Shaping a nanobody against a bacterial metal-sulfur cluster assembly factor

The surface that this nanobody covers on a bacterial metal-sulfur cluster assembly factor consists mostly of loops, with a few helical residues. One loop presents a glutamate and two isoleucines, while the C-terminal region contributes two tryptophans, a proline, a leucine and an arginine.

Target sequence: MNQNKLQKANPMNEAEVREVLKTVVDPEIGINIVDLGLIYKIETQPDSIRVELTMTSPTCPLHQVIITQMEQILRQNFPDAKNIDSQLVWYPPWSPDMMSDEAKSRLGWGL

Starting nanobody: EVQLVESGGGLVQAGGSLRLSCVASGITIGNGALAWYRQPPGNERDWVATILAGYTKYADSVKGRFTVSRDNAKNTLYLQMNSLEPEDTATYYCWDLLYDIWGQGTLVTVSS

A model of the two together, with the target as the first chain:
Amino acid sequence: MNQNKLQKANPMNEAEVREVLKTVVDPEIGINIVDLGLIYKIETQPDSIRVELTMTSPTCPLHQVIITQMEQILRQNFPDAKNIDSQLVWYPPWSPDMMSDEAKSRLGWGL
Amino acid sequence: EVQLVESGGGLVQAGGSLRLSCVASGITIGNGALAWYRQPPGNERDWVATILAGYTKYADSVKGRFTVSRDNAKNTLYLQMNSLEPEDTATYYCWDLLYDIWGQGTLVTVSS
């Protein structure tokens, strides 16, 4: 029943895509990938979504888990997207300053 | 059982040094967020330092004197405290964000 309202969400604007991605949590840090600052770019076209993302460390073995979860939730929430493309990028290197103010506050990161 | 245990506190004279340890059990501290807090007598718990992945950040009052680090092989977080001042007197706690757990604390007393 509640899923029907999610299927009616405006599919393909960057704000809706970003909101959906907040459900994906980095399993080592416990903060969602949007608030953690891992999402560098969201591009939308009429039938496609492209996401550029990074990780907190280039040696993190969890990147595939995060990418798999991200692509799954995007397919569930944007059925009109025929193509979903995830690109792992390493520049600029992630830093804690990229976190949202809420995430910094939760971590005691000097706000 | 998930547990953090601090140790290394004690009595030290001003200008001295101490190294605190926080040993984790039942969890792996990995690249997660860990922090040191302190509670001066009769006061609220104050943030001291955070380590997140390879990054560290310090409260202004301890910057340049304290160094946080971790040893993943020993599953241990450290706080090296140098140039201690009487104002550093507090119970020191470690905290893990992912599990939202605290250790029991270790008392540091800095005498003048």

Numbering is sequential along each chain and follows no antibody scheme. Every verdict on binding comes from a predicted score for the interface, and the structures too are computed rather than measured.

Initially, N31 in the binder's CDR1 meets target E28. In CDR2, T50, L52, Y55 and K57 cover the region around target W94, P96 and W109. In CDR3, W95 and L97 rest against target L107, while framework W47 meets target G108. Each design is made from, and compared with, the best so far, called the template.

1. The design with A33P in CDR1 and L52Y in CDR2 scores far below the template. Originally A33 grazes target L107, and L52 lies among target I29, W94, P96 and M99. The variant cannot be placed reliably, so any cause is conjecture: proline may distort the loop, or tyrosine may crowd the leucine's site.

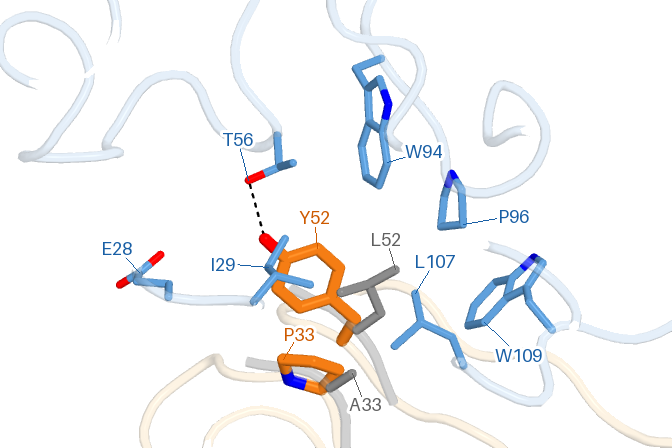
L52Y and A33P near target I29, W94, P96 and L107, with old side chains gray, new ones orange and target residues blue. Here and below, any dashes link polar atoms that lie close in one sampled model; a bond that most other predictions lack is treated as absent in the text.

2. Combining A33R with T50I in CDR2 is predicted to be very damaging. T50 normally hydrogen-bonds to the backbone of target L107 and touches target W109. No dependable pose emerges, but isoleucine lacks the bonding hydroxyl, and arginine may be too large for position 33.

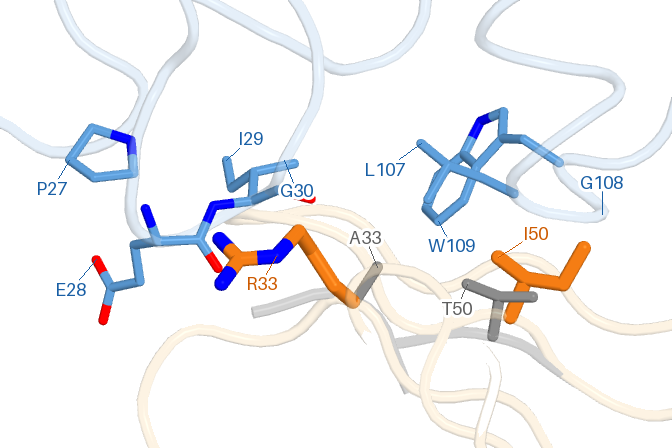
T50I and A33R laid onto the earlier pose, near target E28, I29, L107 and W109.

3. With N31G and Y55W, the design scores about level with the template, which is retained. Glycine keeps the backbone hydrogen bond to target E28, though the packing there disappears. Tryptophan covers target W94, S95, P96 and W109 as tyrosine does, without the bond to the W94 backbone, suggesting that this bond is dispensable.

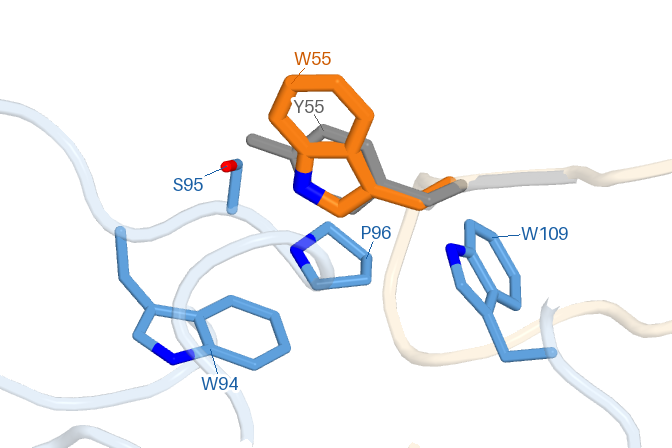
Y55W beside target W94, S95, P96 and W109.

4. The design carrying L34M in CDR1 and L97Y in CDR3 comes out ahead in the prediction and becomes the template. Neither residue at 34 has a steady target contact. Tyrosine preserves the leucine's contacts with target I31 and L107 and also reaches R106. Binder G32 and A33 now pair backbone to backbone with target E28 and I29, replacing the bond from binder N31. The ring is the likelier contributor, although the mutations are not separated.

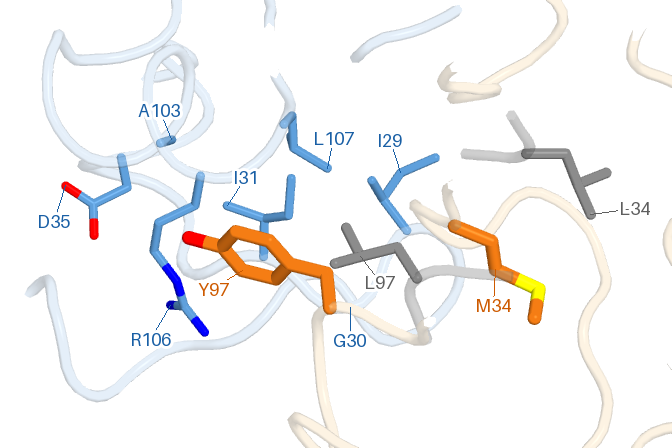
L97Y and L34M with target I29, I31, R106 and L107.

5. A design with L52E and Y55F is predicted to bind far more weakly. It yields no trustworthy pose. In the template, both positions touch target W94 and P96, and L52 also meets target I29 and M99. Phenylalanine keeps an aromatic ring, so burying a carboxylate among these nonpolar groups is the more plausible problem.

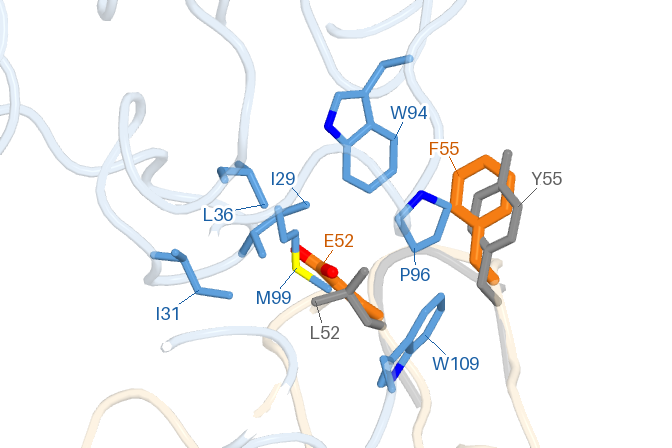
L52E and Y55F among target I29, W94, P96, M99 and W109.

6. The pairing of A53F in CDR2 with Y97R is inferior by the score. Where A53 only brushes target I29, phenylalanine reaches target T56 and S57. R97 bonds to the backbone of target R106 but loses target I31 and brings two positive charges together. That repulsion may contribute, as may the loss of both CDR1 backbone pairings.

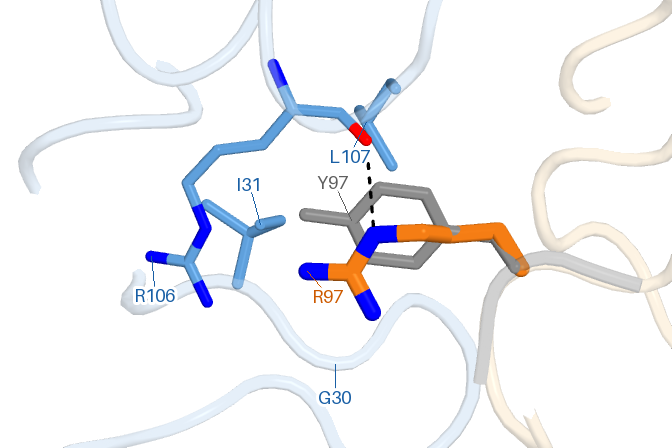
Y97R near target I31, R106 and L107, with the old binder laid onto the new pose.

7. Together, G32A in CDR1 and Y55F are predicted to be advantageous, and both enter the template. A32 keeps the backbone bond to target E28, and F55 touches target W94, P96 and W109 just as tyrosine does. These unchanged contacts do not explain the gain, though alanine may stiffen the loop.

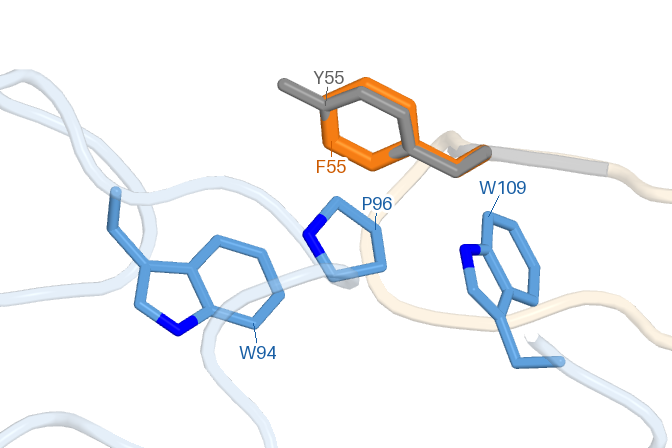
Y55F against target W94, P96 and W109.

8. The design with A53W and Y97V scores below the template. Position 53 adds target I29 to its contact with target W94. Y97 spans target I31, A103, R106 and L107, whereas valine meets only target G108. The pose shifts and the CDR1 backbone pairings break, perhaps through added bulk at 53, lost packing at 97, or both.

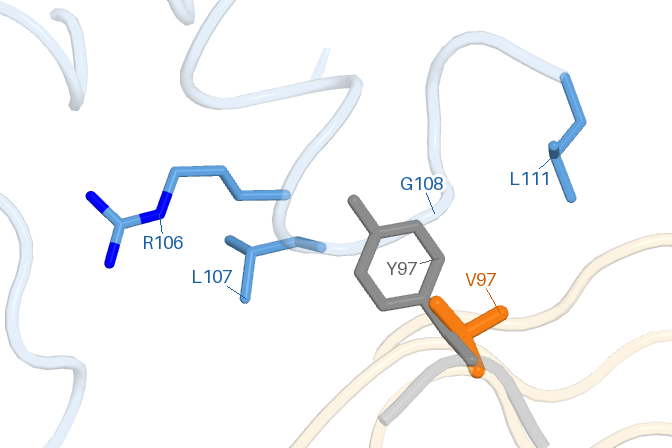
Y97V near target R106, L107 and G108, with the old binder laid onto the new pose.

9. N31M and the CDR2 mutation G54Q are predicted to be tolerated, with no clear gain, so the template stands. Methionine lies against target E28 as asparagine does, and position 54 has no steady target contact in either form. Binder L52 regains target I29 and W94 without evident benefit.

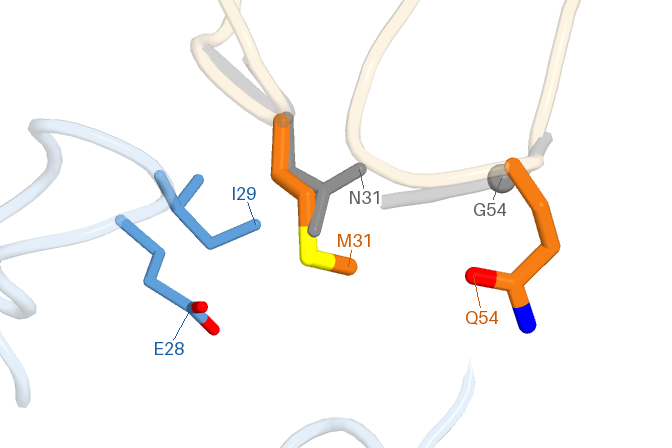
N31M and G54Q with target E28 and I29.

10. With L52I and Y97N, the design is predicted to bind more tightly and becomes the template. L52 touches target M99 and W109, whereas isoleucine meets target I29, W94, P96 and W109. N97 gives up target I31 and A103 but hydrogen-bonds to target R106 and the I29 backbone. The CDR1 pairings give way to a backbone bond from N31 to target E28. Broader packing at 52 and new polar bonds at 97 could each help.

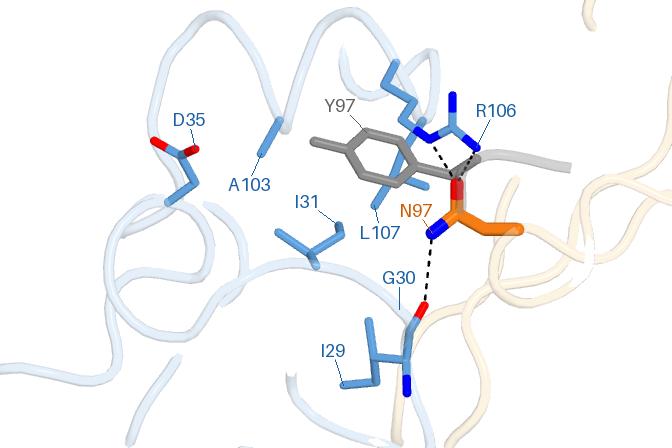
Y97N among target I29, I31, R106 and L107.

11. Introducing A32S with D100L in CDR3 puts the design far behind in the prediction. A32 has only marginal contact with target E28, as does D100 with target R106, and the variant has no reliable pose. Such light contacts explain little, although removing the aspartate may sacrifice an attraction to the arginine.

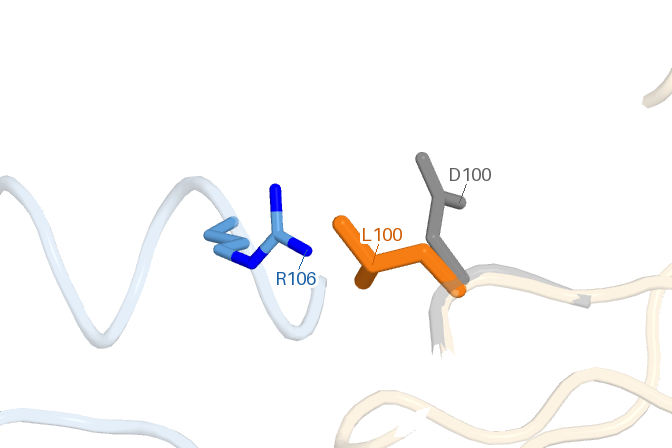
D100L laid onto the earlier pose, near target R106.

12. The CDR2 mutations F55I and K57L are predicted to be severely damaging. Phenylalanine covers target W94, S95, P96 and W109, of which isoleucine retains only P96. L57 still touches target W109, but binder I52 no longer does. Loss of the broad aromatic face is a likely cause, though the lysine may also matter.

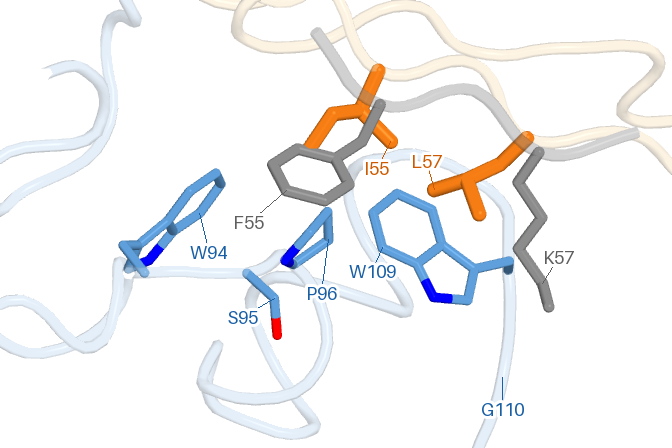
F55I and K57L beside target W94, S95, P96 and W109.

13. N97Y and L98Y, both in CDR3, leave the score essentially unchanged and are not carried forward. Y97 exchanges the asparagine's hydrogen bonds for contact with target I31 and A103, and the CDR1 backbone pairings return. Y98 keeps target G30 and adds V25. The two arrangements appear to be comparable ways of engaging this surface.

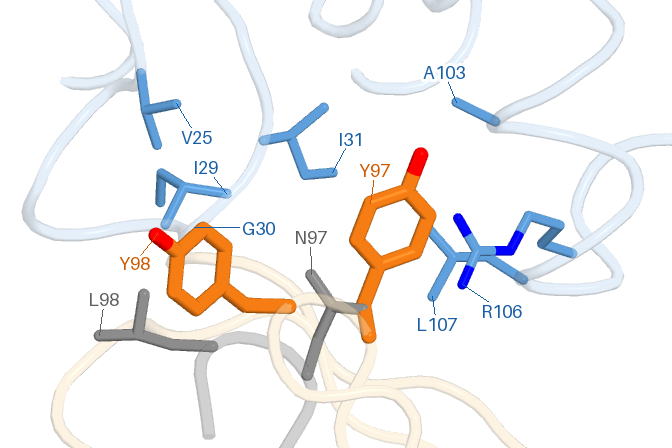
N97Y and L98Y with target V25, G30, I31, R106 and L107.

14. The design bearing A53P and K57R is far inferior by the score. Position 53 moves its contact from target T56 to target I29, while arginine, like lysine, rests on target W109. Binder I52 loses target I29, and N31 loses its backbone bond to target E28. Proline may reshape CDR2, but an effect of arginine cannot be excluded.

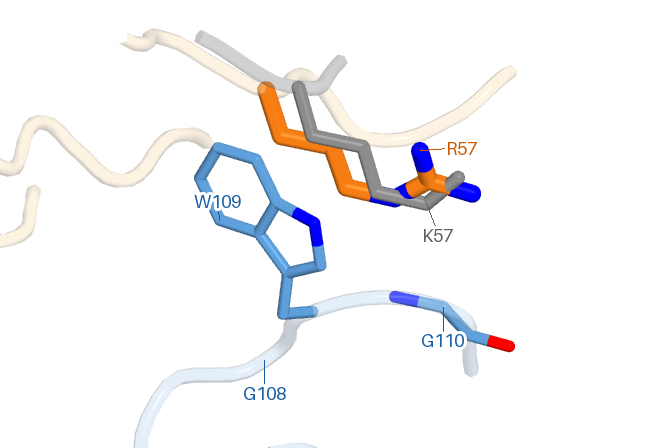
K57R near target G108, W109 and G110.

15. T56L in the binder's CDR2, combined with L98N, scores below the template. Position 56 only skims target W109 in either form. N98 trades the leucine's packing against target G30 for a hydrogen bond to the target E28 backbone, which may not repay the cost of stripping water from an amide.

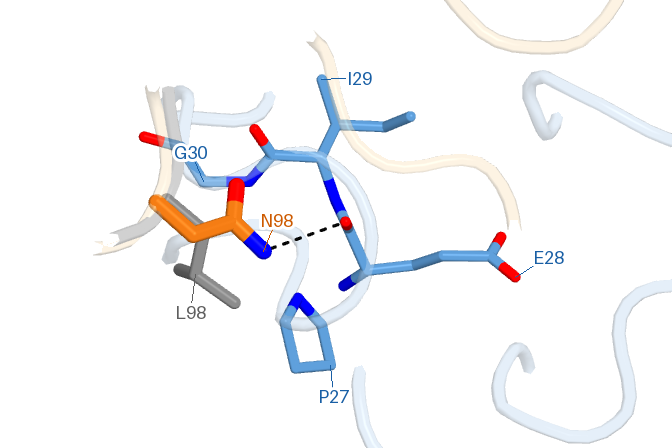
L98N beside target P27, E28, I29 and G30.

16. The design with N31K and F55Y is predicted to bind more weakly. N31 hydrogen-bonds to target E28 through both backbone and side chain, whereas lysine hardly reaches it despite their opposite charges. Y55 keeps the ring contacts and adds a bond to the target W94 backbone. The lost E28 bonds plausibly outweigh that addition, and binder N97 also stops packing against target R106.

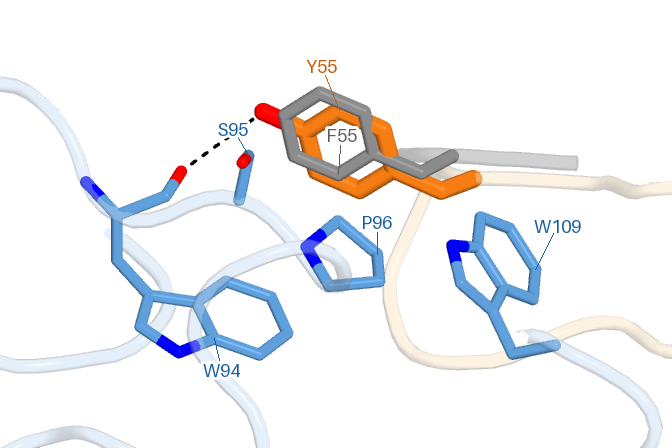
F55Y against target W94, S95, P96 and W109.

The best design overall is design 10, which scores far above the starting nanobody and has a confidently predicted interface. Relative to the start, it carries G32A, L34M, L52I, Y55F and L97N.

Final sequence: EVQLVESGGGLVQAGGSLRLSCVASGITIGNAAMAWYRQPPGNERDWVATIIAGFTKYADSVKGRFTVSRDNAKNTLYLQMNSLEPEDTATYYCWDNLYDIWGQGTLVTVSS

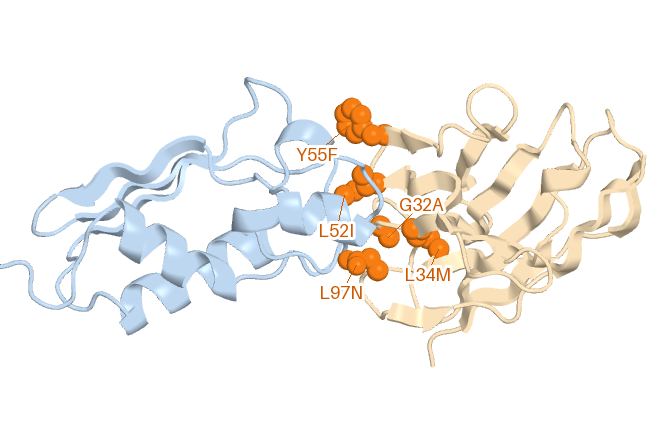
The final complex, with the target pale blue, the binder pale orange and side chains that differ from the start as orange spheres.

The predictions favor a binder that covers target W94, P96 and W109 with an aliphatic residue at 52 and an aromatic ring at 55, here isoleucine and phenylalanine. Binder W47, T50, K57 and W95, present in every template, line the target stretch from R106 to W109. Position 97 does well with either asparagine, bonding to target I29 and R106, or tyrosine, lying across target I31 to reach R106 and L107. Binder N31 bonds to target E28, although glycine and methionine are tolerated in earlier templates, and leucine or tyrosine at 98 covers target G30.

Because the mutations come in pairs, the warnings are inferences. The predictions disfavor designs with proline or bulky residues replacing alanine at 33 or 53, glutamate or tyrosine at 52, no ring at 55, or arginine or valine at 97. They also favor keeping the binder's hydroxyl at 50, lysine at 57 and negative charge at 100.